# Fitting a helical minibinder to a RelE/ParE toxin

A surface that mixes oily and charged side chains poses an awkward chemical problem. Burying the oily ones is rewarding, but a nearby charge that loses its water needs a new partner in return. This site on a type II toxin-antitoxin system RelE/ParE family toxin was such a surface, with hydrophobic strand residues lying among acidic and basic neighbors.

The target sequence: MASIIWTTLAKSDLKEIFKYIARDSLYYGESFVKKIQYETKKLKDFPKMGRIVPEFNDENLREIIFQNYRIIYKIRDEEVAILTIFHLARIIKFIK

The starting binder, 73 residues long: NRREREALLMLKEVLRRIVESNVRQFASLARAAAEAGEITPEEAERKIRRFTEGQKRFLEYMNRKIGEALAAN

Folding the sequences together gives this model.
């Protein structure tokens, strides 16, 4: 069973995603954060359940796609580090 | 933490490759749509330029956040 670590960047990403969604609905923002945490918790038992990031092709760098977000993580020893979470293309459009 | 720093530096290259892949894939789809007559060639190239600019801004944004995270560690 692997431990789950969230990098400083990944924590910041989740906070910004929450803020974006909560502008419209606090409940949807909170619900989305809980769903992300639930999905990443599965990595404790199944660290290899995400696909290898195809752009980098390293067996220890993987991702889960959830509701158009890429959750990128790295496997090392008995640790899973959540590196970053971002929307496939949507955040870029709204940052403009 | 040295390991987090190494992972964040690696992530910069990973994100660059992701952006490049996204642009190539979008361009291929937009040009295919133009070839099929669904949009004009001019519309396809305009969409590709907008998408590419957005991907570049995303990469710049993420590189700033990674830099801030490296400085905090």
């Amino acid at each position: 069973m692997a431990s789950i670590i969230w990098t400083t960047l990944a924590k910041s990403d989740l906070k910004e995603i929450f803020k974006y969604i909560a502008r419209d609905s606090l409940y949807y923002g909170e619900s989305f954060v809980k769903k992300i945490q639930y999905e990443t918790k599965k990595l404790k038992d199944f660290p290899k359940m995400g696909r290898i990031v195809p752009e980098f092709n390293d067996e220890n760098l993987r991702e889960i796609i959830f509701q158009n977000y890429r959750i990128i993580y790295k496997i090392r020893d008995e640790e899973v580090a959540i590196l970053t979470i971002f929307h496939l293309a949507r955040i870029i459009k709204f940052i403009k | 933490n040295r390991r987090e720093r190494e992972a964040l530096l690696m992530l910069k290259e990973v994100l660059r490759r992701i952006v490049e892949s996204n642009v190539r894939q979008f361009a291929s789809l937009a040009r295919a749509a133009a070839e099929a007559g669904e949009i004009t060639p001019e519309e396809a190239e305009r969409k590709i330029r907008r998408f590419t600019e957005g991907q570049k801004r995303f990469l710049e944004y993420m590189n700033r956040k990674i830099g801030e995270a490296l400085a905090a560690n």

All the complexes described here were computer models, and every binding outcome was a prediction drawn from them, never a measurement. Each candidate was built on the current lead, the best design up to that point, and compared with it.

## Helix 1 and the target's arginines

The first candidate carried N22E/A71R, and the predicted verdict on binding was steady. The binder's Asn22 had no lasting target contact, whereas Glu22 formed salt bridges with the target's Arg70 and Arg90. The binder's Gln55 also gained a hydrogen bond to Arg90, while position 71 stayed out of contact. Exposed ion pairs often barely repay the water they displace, which may be why nothing came of these. Neither mutation was kept.

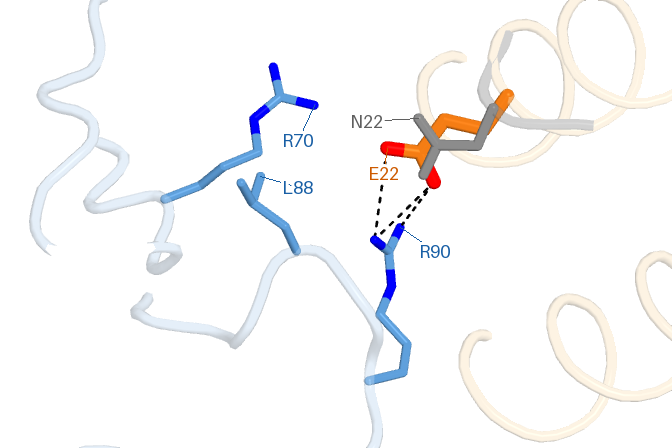
N22E beside the target's Arg70, Leu88 and Arg90, with the old side chain in gray, the new one in orange and target residues in blue. Each close-up shows one of several predicted models, with close polar atoms joined by dashes; the text follows the consensus of the predictions, so the two can differ.

Next to be modeled was R3K, which appeared to leave binding unaffected. The binder's Arg3 lay against the target's Arg76, bringing like charges close. Lys3 kept the touch without that close approach of charges, but it was still positive, so any relief was probably small. Arg3 stayed.

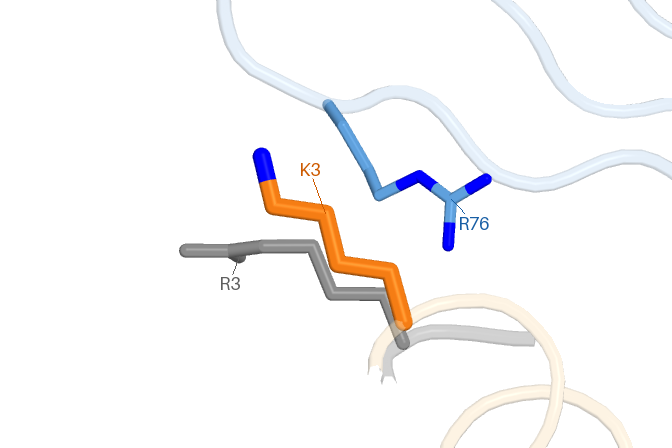
R3K next to the target's Arg76.

## Helix 2 against Phe86 and Leu9

For F58L, the prediction was a loss of affinity. The binder's Phe58 rested on Phe86, in one of the target's strands. Leu58 found no consistent partner, and the binder shifted its position. Leucine is hydrophobic too, but it presumably lacked the reach and flat face needed to meet that ring. The mutation was dropped.

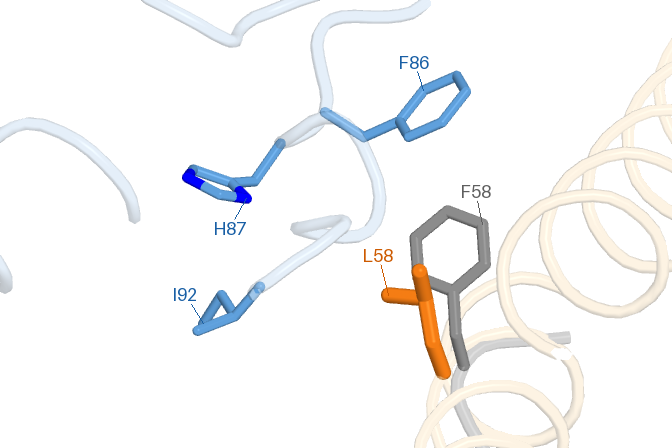
F58L with the target's Phe86, His87 and Ile92.

With M62W, the computed verdict was that binding worsened. The binder's Met62 had leaned on Leu9 in a target helix. Trp62 instead touched the target's Phe86 and hydrogen-bonded to its Thr84, while the binder's Ile66 lost hold of Leu9. The bulky, rigid ring may have disturbed the surrounding fit by more than its new contacts were worth. Met62 remained in the lead.

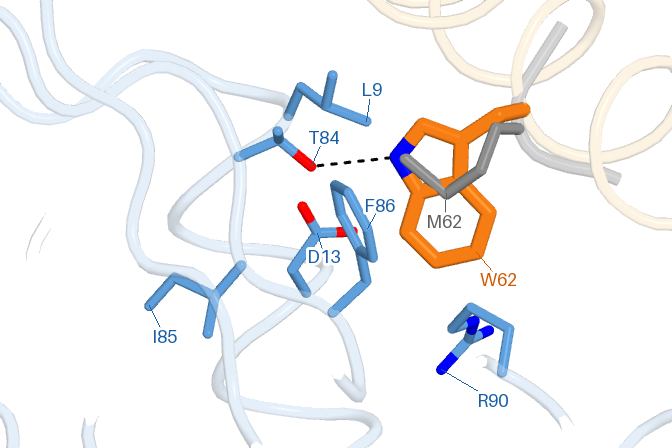
M62W among the target's Leu9, Asp13, Thr84, Ile85, Phe86 and Arg90.

K65L was modeled next and appeared to impair binding. The binder's Lys65 used its whole length, with its carbon chain against the target's Leu9 and its amino group supplying a hydrogen bond to Ser12 and a salt bridge to Asp13. Leu65 preserved only the Leu9 contact. Elsewhere, the binder's Phe26 and Lys47 met the target's Phe94, and its Phe51 met Ile91, but these additions apparently could not replace the polar bonds. Lys65 was retained.

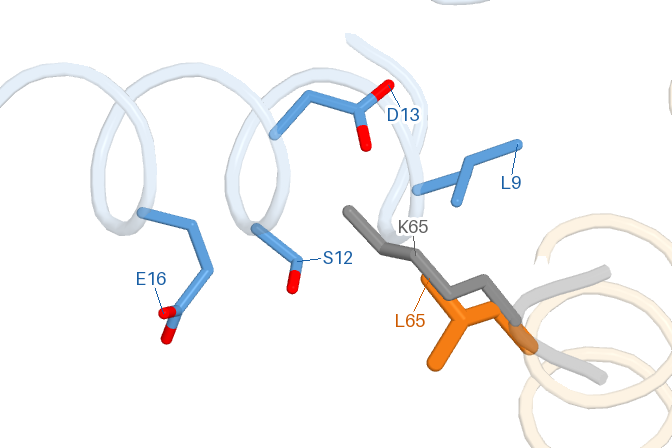
K65L facing the target's Leu9, Ser12, Asp13 and Glu16.

## Along both binder helices

The prediction for I18M/S21Q was a large loss of affinity. In the lead, the binder's Ile18 sat against the target's Glu55 and Arg70, and its Ser21 only grazed Glu55. The candidate could not be placed reliably on the target, so there were no new contacts to read. Longer, more flexible side chains may have fitted poorly here, though neither mutation could be blamed separately. Both were discarded.

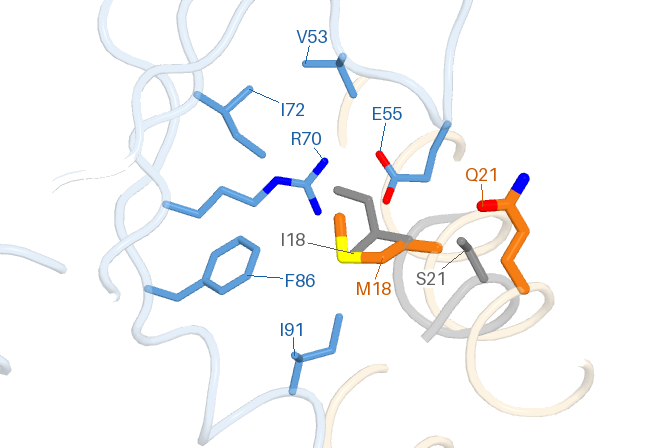
I18M/S21Q near the target's Val53, Glu55, Arg70, Ile72, Phe86 and Ile91.

For E53L, the predicted verdict was that binding held steady. Neither glutamate nor leucine at this helix 2 position made lasting contact with the target, so exchanging a charge for an oily group had little to act on. The lead was unchanged.

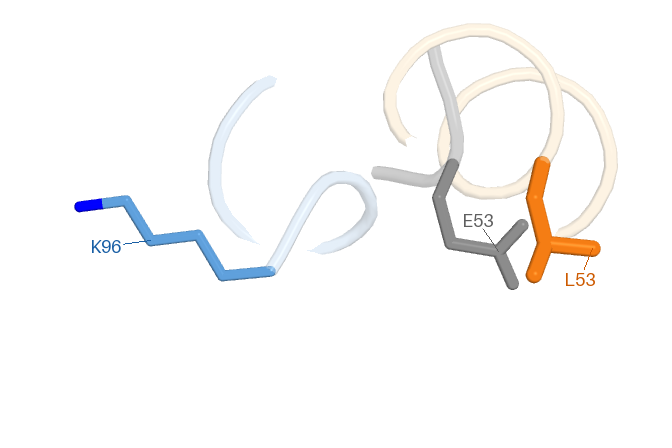
E53L and the target's Lys96.

Modeling F58M suggested weaker binding. Met58 failed to keep the contact that the binder's Phe58 made with the target's Phe86, and the binder's Ala69 also came away from the target's Thr8. Since neither a branched nor a flexible hydrophobic chain had served here, the aromatic ring itself seemed to matter. Phe58 stayed.

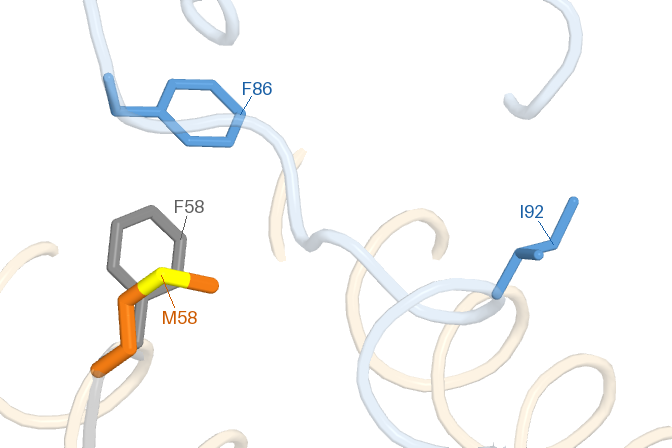
F58M with the target's Phe86 and Ile92.

A7V came with a prediction of essentially unchanged affinity. The binder's Ala7, in helix 1, just brushed the target's Lys74 and Leu83. Val7 made fuller contact with both, but the binder's Met10 lost its contact with Lys74. The extra bulk seemed merely to trade one contact for another, and valine was not adopted.

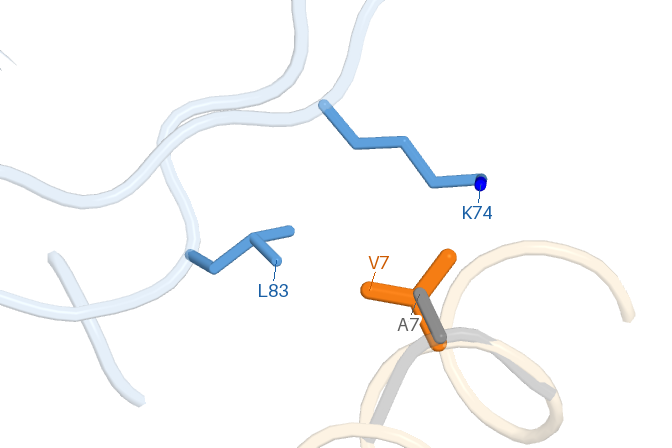
A7V against the target's Lys74 and Leu83.

## The target's acidic side chains and their neighbors

The computed verdict on R2Q/Y61H was that binding improved. Position 2 of the binder had no persistent target contact as either arginine or glutamine. In helix 2, Tyr61 had scarcely reached the target's Glu16, whereas His61 hydrogen-bonded to it, and the binder's Lys65 now lay against Glu16 as well. The smaller ring may have put a donor at a better distance from the carboxylate, although the mutations were not tested apart. This candidate became the current lead, carrying both forward.

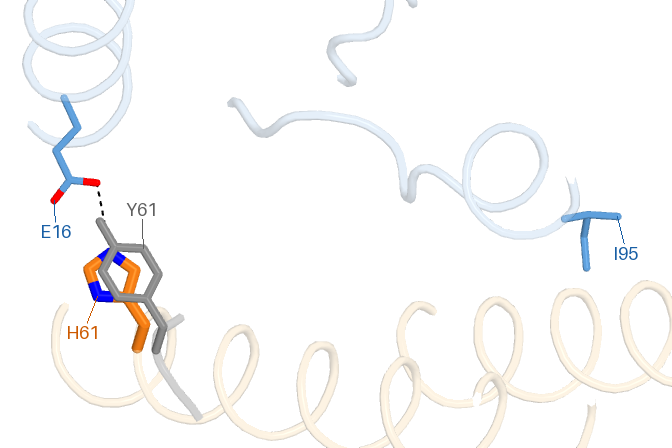
Y61H with the target's Glu16 and Ile95.

Modeled on that lead, L11Q/R17E appeared to impair binding severely. The binder's Leu11 had covered Leu83 and Thr84 on a target strand, and its Arg17 had lain along Glu55 and Phe56 in a target loop. No dependable bound arrangement emerged for the candidate. A polar amide on a hydrophobic patch and a negative charge beside Glu55 were both plausible causes, and the pair was rejected.

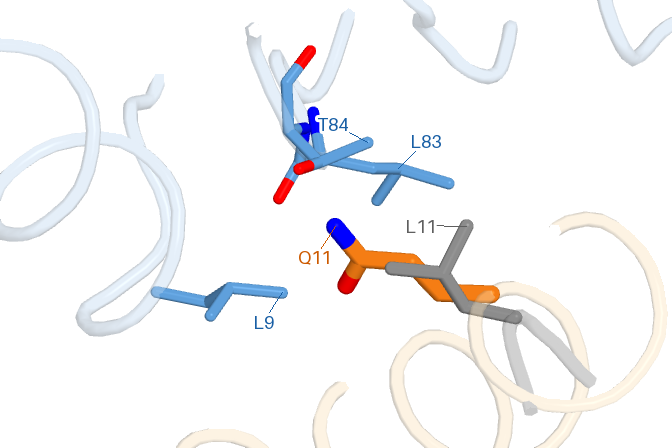
L11Q, with the variant laid onto the earlier design's pose, beside the target's Leu9, Leu83 and Thr84.

For R17I/N22F, the prediction was a steep fall in affinity. The mutations removed the binder's Arg17 from the target's Glu55 and Phe56, and put a large ring in place of its Asn22, which in this lead touched the target's Ala89. The modeling left it uncertain where this candidate would sit. Both candidates lacking Arg17 had fared badly, hinting that its long, positive side chain suited the loop, but each had carried a second mutation. The lead stood.

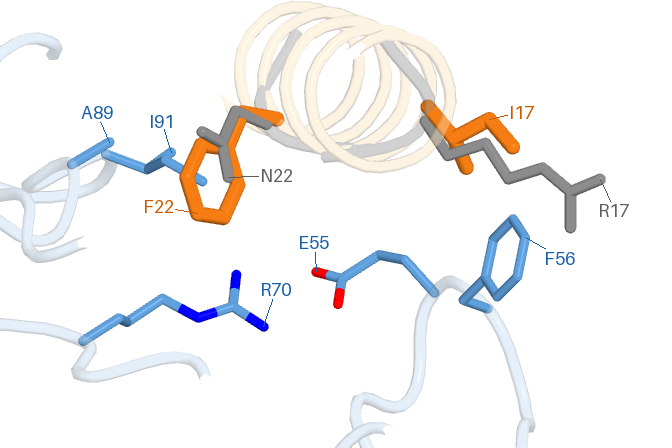
R17I/N22F with the target's Glu55, Phe56, Arg70, Ala89 and Ile91.

The predicted verdict on K65Y was that binding worsened sharply. By now the binder's Lys65 touched the target's Leu9, hydrogen-bonded to Ser12 and formed salt bridges with Asp13 and Glu16. With Tyr65, no convincing complex was found. Like leucine, tyrosine offered those acids no positive charge, and its stiff ring may have crowded them too. Lysine was kept again.

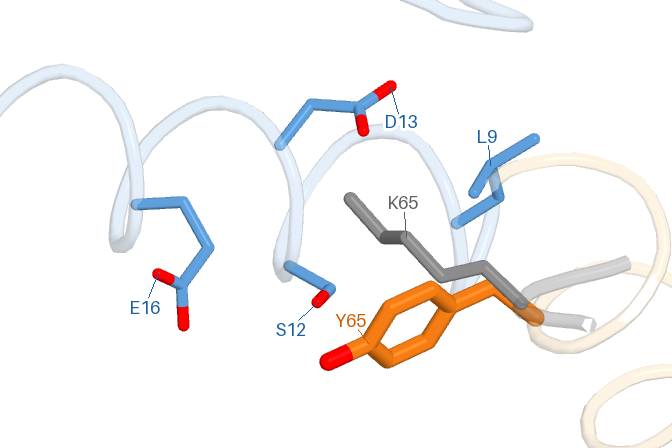
K65Y facing the target's Leu9, Ser12, Asp13 and Glu16.

## Around Ile91 and the target's strands

In the model, L29M appeared to make little difference to binding. The binder's Leu29, in helix 1, touched the target's Ile91. Met29 let go of it, while the binder's Phe58 picked up a contact with that same residue, perhaps evening things out. The mutation was not carried forward.

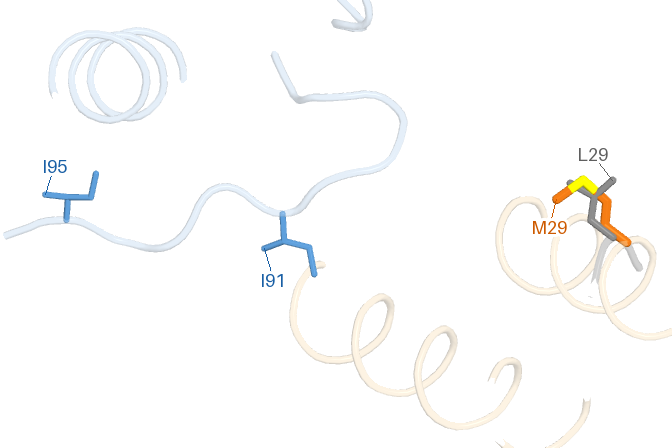
L29M near the target's Ile91 and Ile95.

For A7D, the prediction was a gain of affinity. Where the binder's Ala7 had made only glancing contact, Asp7 rested on the target's Leu83 and formed salt bridges with its Lys74 and Arg76. Farther along helix 1, the binder's Ser21 settled against the target's Glu55. Valine had also reached Leu83 without benefit, so the likely advantage was a negative charge held between basic neighbors. This candidate became the current lead.

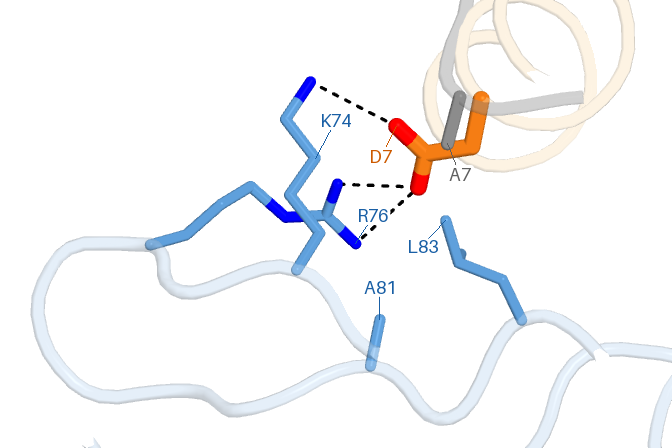
A7D among the target's Lys74, Arg76, Ala81 and Leu83.

With M62K, the computed verdict was improved binding. The binder's Met62 had touched the target's Leu9. Lys62 instead lay along the target's Phe86, formed a salt bridge with Asp13, and hydrogen-bonded to Thr84 and the backbone of Ile85. The binder's Asn22 and Ala30 also gained contacts, with the target's Ile91 and Phe94 respectively. Tryptophan had reached Thr84 and Phe86 too, so lysine's advantage probably lay in a slender chain that could deliver a charge to Asp13 and a donor to the backbone. The mutation was kept.

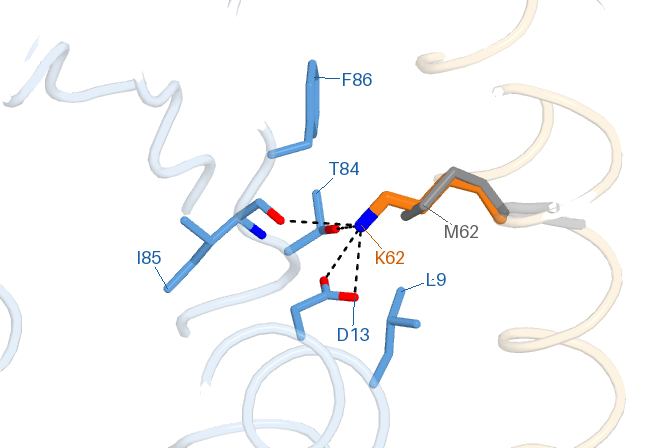
M62K among the target's Leu9, Asp13, Thr84, Ile85 and Phe86.

## What the target wants from a binder

The best design carried R2Q/A7D/Y61H/M62K. It was predicted to bind far better than the starting design, and its interface was modeled with confidence.

Its sequence: NQREREDLLMLKEVLRRIVESNVRQFASLARAAAEAGEITPEEAERKIRRFTEGQKRFLEHKNRKIGEALAAN

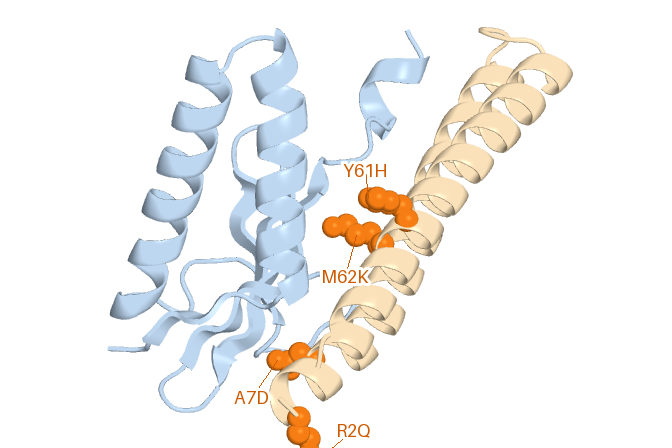
The whole final complex, with the target in pale blue, the binder in pale orange and the side chains that differ from the start as orange spheres.

The predictions favored a hydrophobic center with well-matched charges around it. In binder helix 1, Met10, Leu11, Val14 and Leu15 covered the target's Phe56, Leu61, Leu83 and Phe86, while Arg17 and Ile18 lay against Glu55. The binder's Phe26, Leu29 and Phe51 extended the interface over the target's Ile91, Phe94 and Ile95. Many of these positions were never varied, and Leu11, Arg17 and Ile18 were changed only alongside other residues, so their individual requirements remained uncertain.

The clearest preferences came from single mutations. The models favored an aromatic ring at binder position 58 for the target's Phe86, a short acid at 7 for its Lys74 and Arg76, and lysines at 62 and 65 for the acidic helix face bearing Asp13 and Glu16. Histidine at 61 probably helped there as a hydrogen-bond donor.

The predictions argued against leucine or methionine at binder position 58, tryptophan at 62, uncharged replacements at 65, and the paired changes tried at 11, 17 and 18 with their partners. Added contacts alone were a poor guide, and even new salt bridges from position 22 brought no predicted gain. The favored charges were those that met opposite charges while their side chains also nestled against the target's hydrophobic residues.